# Tuning an antibody Fv against Artemin a

The starting design was an antibody Fv whose heavy chain (HC) and light chain (LC) met over the strands of its target, Artemin a from percomorph fishes. All structures and binding effects described here were computed, not measured.

Target sequence: PKRPKGSASCRVEKRQTRVRELGLGYDSDEIVLFKYCVGSCRPARRNYDLALGALAARGAISARKVSGRPCCRPTRYETVSFMDARAMWQTIRWLSAADCGCVG

Starting design: VH: EVQLVQSGAEVKKPGESLRISCKGSGYTFTDYYMEWVRQMPGKGLEWMGDIDLYKGDTNYSPSFQGHVTISADKSISTAYLQWSSLKASDTAMYYCARANEVGGELGNYWGQGTLVTVSS VL: DIVMTQTPLSLPVTPGEPASISCKSSQSLYIPIYGRNGLTWYLQKPGQSPQLLIYWASTRASGVPDRFSGSGSGTDFTLKISRVEAEDVGVYYCQNPFFLPATFGQGTKLEIK

Here is the predicted structure of the unmutated complex.
């Protein structure tokens, strides 16, 4: 796993999957390595976030109405290529996660 | 601010080599793909290919495979489009464009274009 | 290769009136795991580089006026301009950015008549 920004648990995981399972409409048994993001992120620590937290702690604003956490999302995507059922190469940009991080 | 600045216009003869450039600034160069688009005089846009600036992998349109080379020098945030032997039919405007993941504003930054004229 | 076919190729319009441009792809651009269509619209004004108008078939890019709207799914897509202004003249292109090669339509030239 990569050393993440904002959370030790936000990371890339890999899964071997059949192309037909990707939901792209290709009926192919070829196995690809699909990479995706798992995990969670700690609350953000920017001045905005700290101020928001202080106001929520005082009851000046409702804590449940605000978002205090970044999401674990791809920070880079990569291209996936495979052979379809007609023996034609297909290349789809940005289908798989290349790296993950906390966004937001 | 994000900018893509291309090298200046070129006038060449058939059979000559040429490399044109596209310099990115105002963003992390390697976080994005760079793509090249041809526009022949009076004609529409044609996707030529791209480069993953992080990994260095390239993809080419079949129409340009083997005719052009796409490359980059990350140390100076510059992408290149190169011909080893120009043809008169290469006369066109060439654009670079920044490209990135789905859900983002794909293609929202384009270079100003480089006019390449190839004539005998 | 996915062929992108635009109609009309030439579109003269009176200022203040609506305009509509069709883009049809030879293969579906729907991506089930995203639940969206990978279709992008550009405008190239005279003498300028292309500029992004719409992505994911219907999402306006930052700074694009709300008189521009995109719709459609699968193989059939439409760009509409509710009230054409003089600054809207140029050539409009649709593109498949995901299923390589990332082909463009032929372009639709919008002119003020």
């Amino acid at each position: 796993p990569k050393r993440p920004k904002g959370s030790a648990s936000c990371r890339v995981e890999k899964r071997q999957t059949r192309v037909r399972e990707l939901g792209l409409g290709y009926d192919s048994d070829e196995i690809v390595l699909f990479k995706y993001c798992v995990g969670s992120c700690r609350p953000a620590r920017r001045n905005y976030d700290l101020a928001l937290g202080a106001l929520a702690a005082r009851g000046a604003i409702s804590a449940r109405k605000v978002s205090g956490r970044p999401c674990c999302r791809p920070t880079r995507y990569e291209t996936v290529s495979f052979m379809d059922a007609r023996a034609m190469w297909q290349t789809i940009r940005w289908l798989s996660a290349a790296d993950c991080g906390c966004v937001g | 601010e994000v900018q893509l600045v291309q090298s200046g216009a070129e006038v060449k003869k058939p059979g000559e080599s040429l490399r044109i450039s596209c310099k990115g600034s105002g963003y992390t160069f390697t976080d994005y793909y760079m793509e090249w688009v041809r526009q022949m005089p009076g004609k529409g846009l044609e996707w030529m290919g791209d480069i993953d600036l992080y990994k260095g992998d390239t993809n080419y349109s079949p129409s340009f495979q083997g005719h052009v080379t796409i490359s980059a020098d990350k140390s100076i945030s510059t992408a290149y489009l190169q011909w080893s032997s120009l043809k008169a039919s290469d006369t066109a405007m060439y654009y670079c464009a920044r490209a990135n993941e789905v859900g983002g504003e794909l293609g929202n930054y384009w270079g100003q274009g480089t006019l390449v004229t190839v004539s005998s | 290769d996915i062929v992108m076919t635009q109609t009309p190729l030439s579109l003269p319009v009176t200022p203040g009136e609506p305009a509509s441009i069709s883009c049809k792809s030879s293969q579906s651009l729907y991506i089930p795991i995203y639940g969206r269509n990978g279709l992008t619209w550009y405008l190239q004004k005279p003498g300028q580089s292309p500029q992004l108008l719409i992505y994911w078939a219907s999402t306006r890019a930052s700074g694009v006026p709300d008189r521009f709207s995109g719709s459609g799914s699968g193989t059939d897509f439409t760009l509409k301009i509710s009230r054409v202004e003089a600054e809207d003249v140029g050539v409009y292109y649709c593109q498949n950015p995901f299923f390589l090669p990332a082909t463009f339509g032929q372009g639709t030239k919008l002119e003020i008549k």

Residues are numbered sequentially along each chain rather than by an antibody scheme, and those without an HC or LC label belong to the target.

In the starting model, CDR-L3 lay along a target strand, with backbone hydrogen bonds joining LC F98 to R93 and LC L100 to T91. HC E35 and HC D50 formed salt bridges with R93, while HC Y33, HC A99, HC V102 and LC F98 gathered around W94. LC Y34 hydrogen-bonded to the backbone of that tryptophan. Farther out, CDR-H2 met R76 and E78, and the light chain rested against G23, L24 and Y26 in a target loop.

Each mutant was made from, and compared with, the best design up to that point, called the parent sequence.

## LC I31L

Computed binding stayed about level with LC I31L, in CDR-L1. The isoleucine had only grazed L24, and the leucine did the same. Moving a branch on a hydrophobic side chain probably mattered little at so light a contact. The parent sequence was kept.

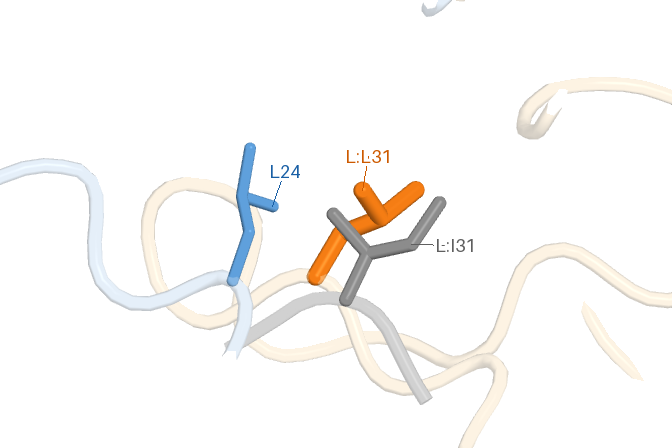
LC I31L beside target L24, with the old side chain in gray, the new one in orange and the target in blue. Each close-up shows one of several predicted models, with close polar atoms joined by dashes; the text goes by what most predictions agree on, which may be fewer bonds.

## LC F98D

The CDR-L3 mutant LC F98D was predicted to bind far more weakly and was discarded. The phenylalanine had leaned on W94 while its backbone paired with that of R93. The mutant could not be placed reliably on the target, so its contacts were unknown. A small, charged aspartate is a poor substitute for an aromatic ring, and losing that packing may also have unsettled the backbone pairing.

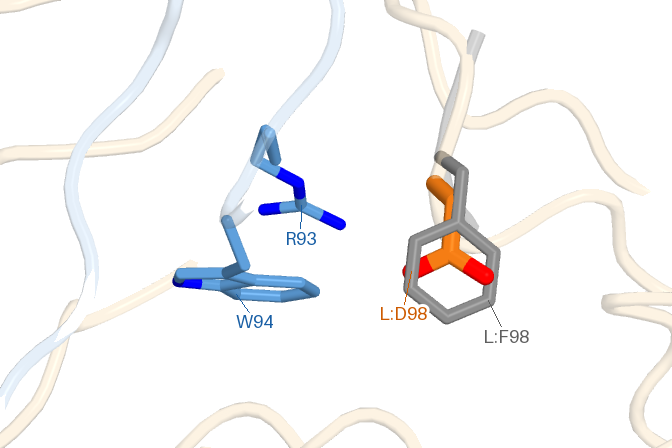
LC F98D overlaid on the parent's pose, with target R93 and W94.

## HC D50E

Computed binding went down sharply with HC D50E, in CDR-H2. The aspartate had formed a salt bridge with R93, and no dependable pose emerged for its replacement. Glutamate keeps the charge but adds a methylene group, which suggests that the exact position of the carboxylate mattered. The aspartate stayed.

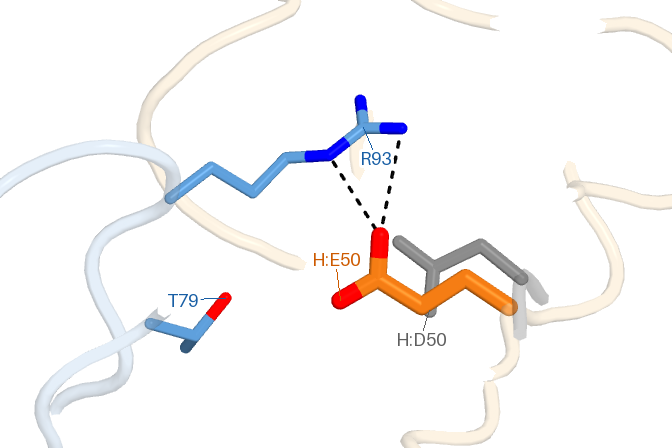
HC D50E with target T79 and R93.

## HC N100M

In CDR-H3, HC N100M lowered computed binding and was not kept. The asparagine had made only glancing contact with W94, and the methionine mutant's placement was uncertain. So faint a contact does not explain the loss.

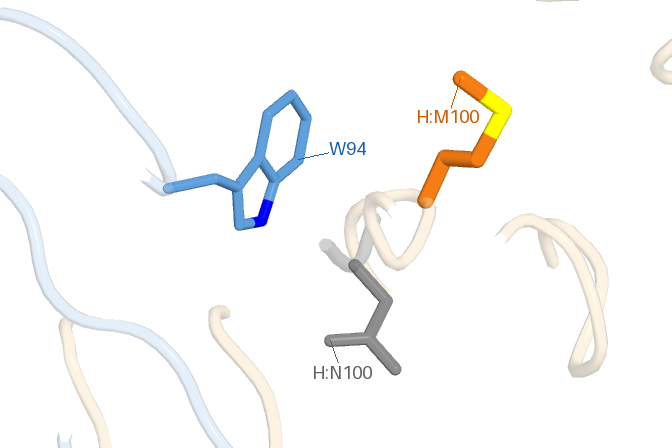
HC N100M near target W94.

## LC L100V

The mutant carrying LC L100V, in CDR-L3, was predicted to bind about as tightly as the parent sequence. Valine preserved both the backbone hydrogen bond with T91 and the packing against T91 and R93. A shorter hydrophobic side chain apparently sufficed, perhaps because part of this contact came from the main chain. Leucine was retained.

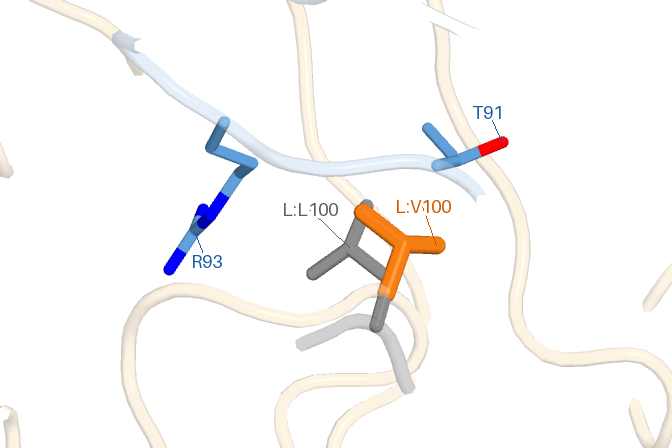
LC L100V with target T91 and R93.

## HC N100L

HC N100L gave a mutant predicted to bind more weakly. Leucine is close to asparagine in size but lacks its hydrogen-bonding amide. Whether it kept the faint touch on W94 was unclear, because the modelled complex was too uncertain to read. The parent sequence stood.

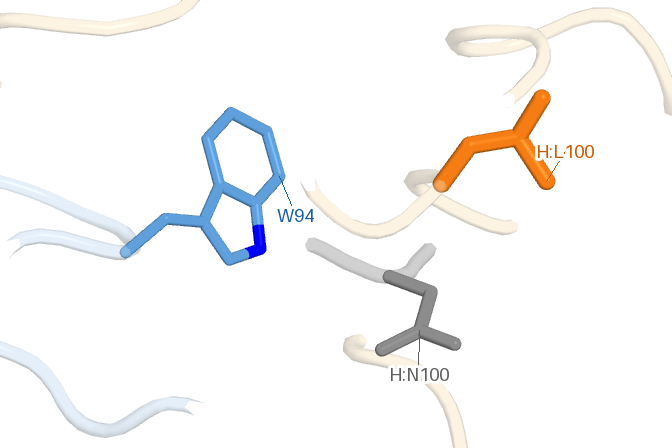
HC N100L near target W94.

## HC N100D

Computed binding also went down with HC N100D, which was set aside. Aspartate nearly matches asparagine's shape while adding a negative charge, yet it too gave no trustworthy pose. Since the asparagine hardly reached W94, these substitutions may have acted through the conformation of CDR-H3 in this parent, though the contacts could not confirm it.

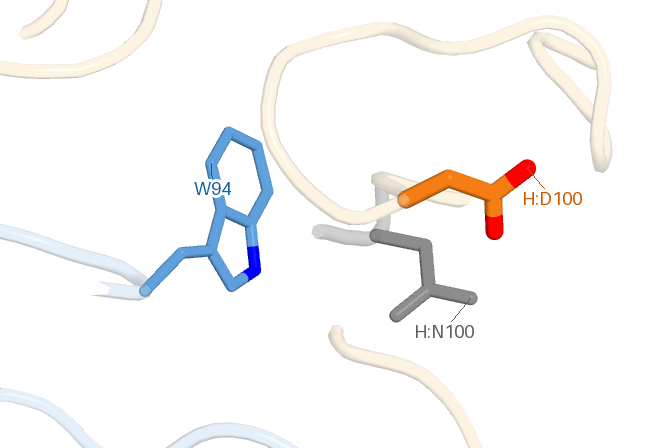
HC N100D near target W94.

## HC N59E + HC L106Y

Together, HC N59E + HC L106Y sent computed binding steeply down, and neither was kept. HC N59, in CDR-H2, had just brushed T91, while HC L106, in CDR-H3, had no consistent contact with the target. The mutant's binding geometry was unresolved. The new charge, the bulkier ring or both could have been responsible.

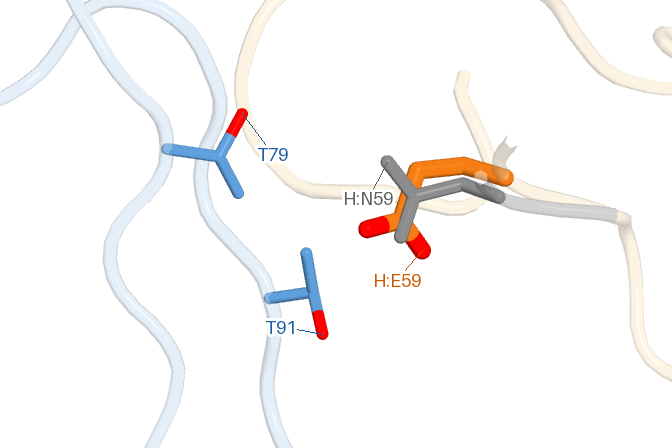
HC N59E with target T79 and T91.

## LC Y34Q

With LC Y34Q in CDR-L1, the Fv was predicted to bind more weakly, so tyrosine remained. That tyrosine had hydrogen-bonded to the backbone of W94. Glutamine can make hydrogen bonds too, but a flexible chain may present its polar group less precisely than a ring does. There was no reliable model of the mutant complex to check this against.

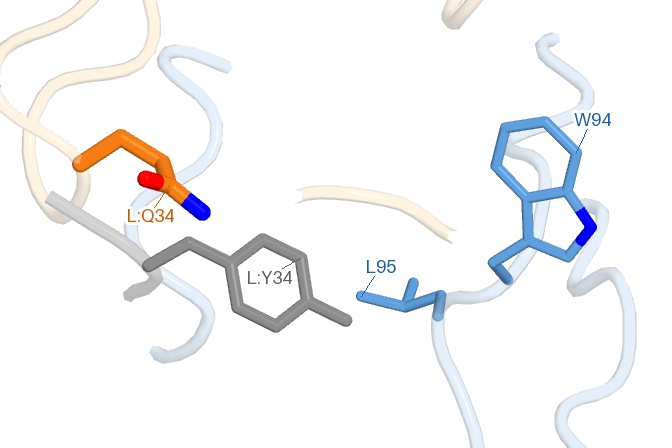
LC Y34Q with target W94 and L95.

## LC Y34H

With LC Y34H at the same position, computed binding went up. Histidine kept the hydrogen bond to the W94 backbone and added packing against Y77. Set beside the glutamine result, this suggested a site suited to a compact polar ring that could both bond and pack. This mutant became the parent sequence.

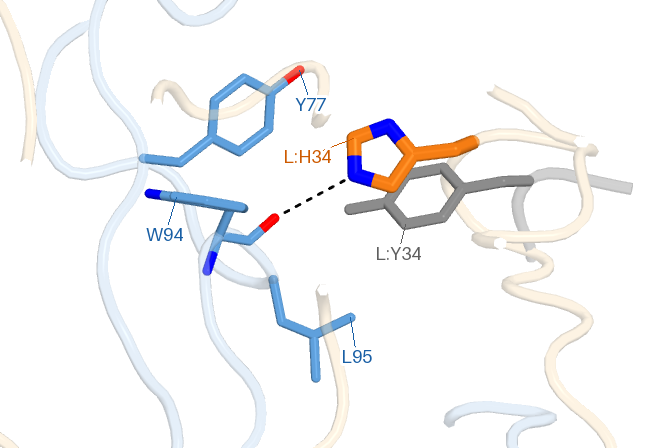
LC Y34H with target Y77, W94 and L95.

## HC Y33W + HC E35D

The CDR-H1 pair HC Y33W + HC E35D produced a mutant predicted to bind more tightly. In the current parent's model, HC Y33 lay against R93 and W94; tryptophan held those contacts and extended to T79. HC D35 maintained the salt bridge that the glutamate had made with R93, and elsewhere LC F99 gained contact with L24.

The broader ring plausibly covered more of the target, and the shorter acid may have left it room, but neither substitution was tested alone. Both joined LC Y34H in the parent sequence.

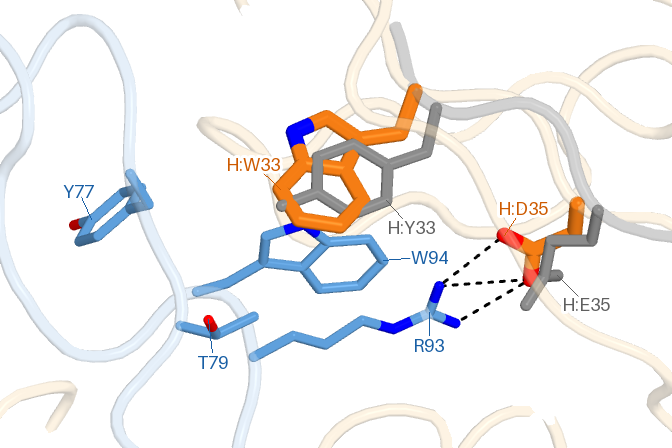
HC Y33W + HC E35D with target Y77, T79, R93 and W94.

## HC V102P

HC V102P, in CDR-H3, raised computed binding. The valine, which had begun beside W94, sat against T75 in this parent. Proline instead nestled against Y77 and W94. Its ring often packs well on aromatic faces, and its restricted backbone may have steadied the loop. The substitution was carried forward.

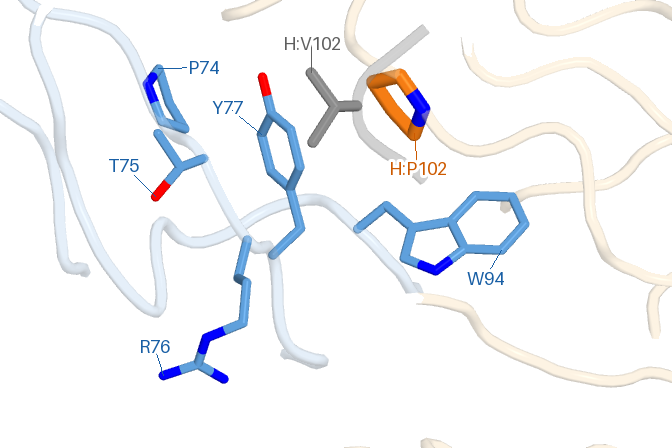
HC V102P with target P74, T75, R76, Y77 and W94.

## LC I31Y

The LC I31Y mutant was predicted to bind much more weakly. Where isoleucine had only skimmed L24 and L95, tyrosine pressed against both and hydrogen-bonded to the backbone of W94 and L95. However, LC H34 lost its own hydrogen bond to W94, and HC W33 lost contact with T79.

Because leucine had been tolerated here earlier, the larger tyrosine may have won its contacts by displacing more valuable ones. A residue can look better connected while the interface as a whole suffers. Isoleucine was kept.

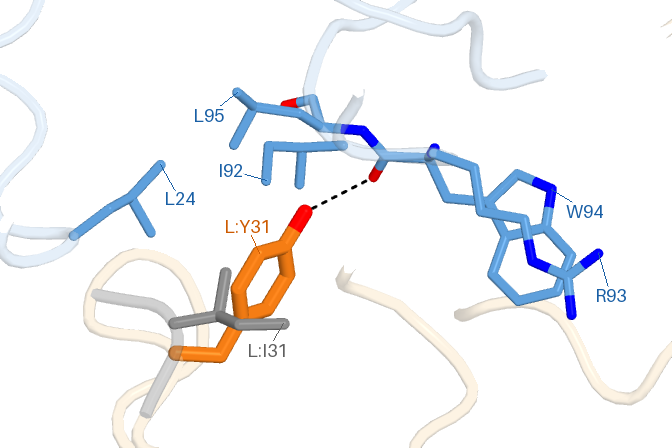
LC I31Y with target L24, I92, R93, W94 and L95.

## HC A99M + HC N100I

Computed binding was essentially unchanged by HC A99M + HC N100I, in CDR-H3. HC A99 had packed against W94, whereas methionine only brushed R93 and W94. HC I100 touched W94 as lightly as the asparagine had.

The contacts did not reveal why this pair was tolerated when earlier replacements of HC N100 were not. The side chain, its neighbor and the parent sequence all differed this time. The pair was not adopted.

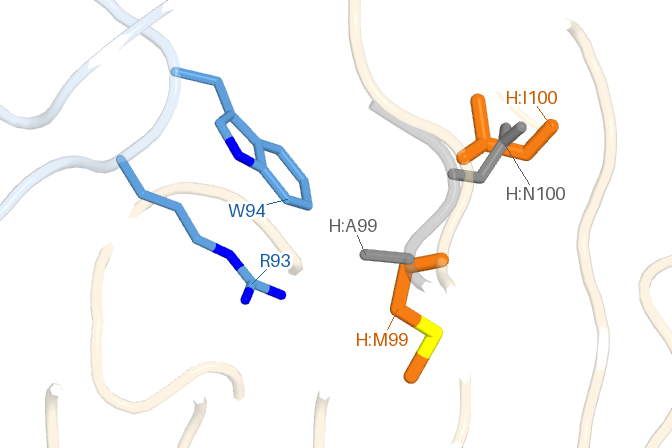
HC A99M + HC N100I with target R93 and W94.

## LC H34I

Computed binding fell a long way with LC H34I. Histidine had packed against Y77 and bonded to the W94 backbone, but isoleucine, whose side chain cannot hydrogen-bond, made no lasting contact with the target. The losses spread: LC Q27 gave up a hydrogen bond to Y26, LC I33 came away from F34, and LC F99 left L24. The histidine, which was retained, may therefore have helped hold the surrounding light chain loops in place.

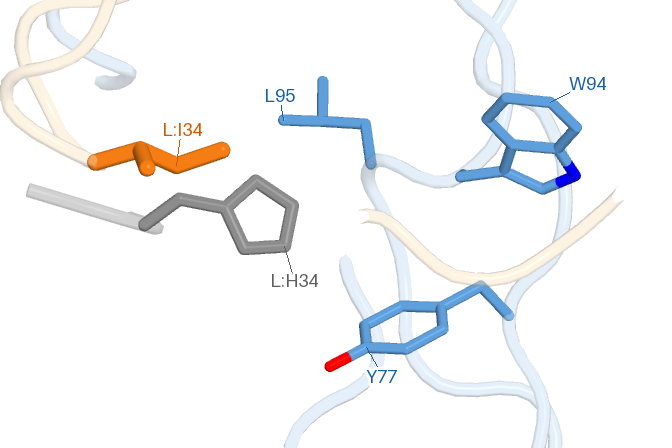
LC H34I with target Y77, W94 and L95.

## The final design: HC Y33W + HC E35D + HC V102P + LC Y34H

The best design overall carried these four substitutions and was predicted to bind far more tightly than the starting Fv. Its interface was modelled with moderate confidence.

Final design: VH: EVQLVQSGAEVKKPGESLRISCKGSGYTFTDYWMDWVRQMPGKGLEWMGDIDLYKGDTNYSPSFQGHVTISADKSISTAYLQWSSLKASDTAMYYCARANEPGGELGNYWGQGTLVTVSS VL: DIVMTQTPLSLPVTPGEPASISCKSSQSLYIPIHGRNGLTWYLQKPGQSPQLLIYWASTRASGVPDRFSGSGSGTDFTLKISRVEAEDVGVYYCQNPFFLPATFGQGTKLEIK

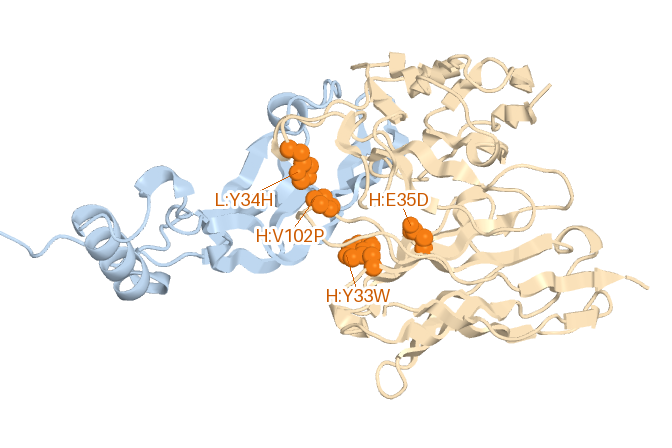
The whole final complex, with the target in pale blue, the binder in pale orange and the side chains that differ from the start as orange spheres.

## What this target wants from a binder

The predictions favored an interface centered on R93 and W94. For R93, that meant acidic side chains at HC 35 and HC 50. Either acid formed the salt bridge at HC 35, but aspartate was strongly preferred to glutamate at HC 50. CDR-L3 supplied backbone pairing with T91 and R93, supported by an aromatic ring at LC 98 and either leucine or valine at LC 100.

Around W94, Y77 and T79, the models favored rings: histidine at LC 34 to combine packing with a hydrogen bond, proline at HC 102 against the target's aromatics, and tryptophan at HC 33 when paired with aspartate at HC 35. At the edges, HC Y54 on R76, HC K55 on E78 and LC P32 and LC F99 on the loop around L24 appeared in both the starting and final models, although no substitution tested them.

The predictions argued against trading the LC 98 ring for a small acid, lengthening the acid at HC 50, putting a flexible amide or an aliphatic side chain at LC 34, and placing a bulky tyrosine at LC 31. They also called for care at HC 100, where every lone substitution lowered computed binding despite the asparagine's minimal contact. Added contacts went with tighter predicted binding when the existing bonds to R93 and W94 stayed intact.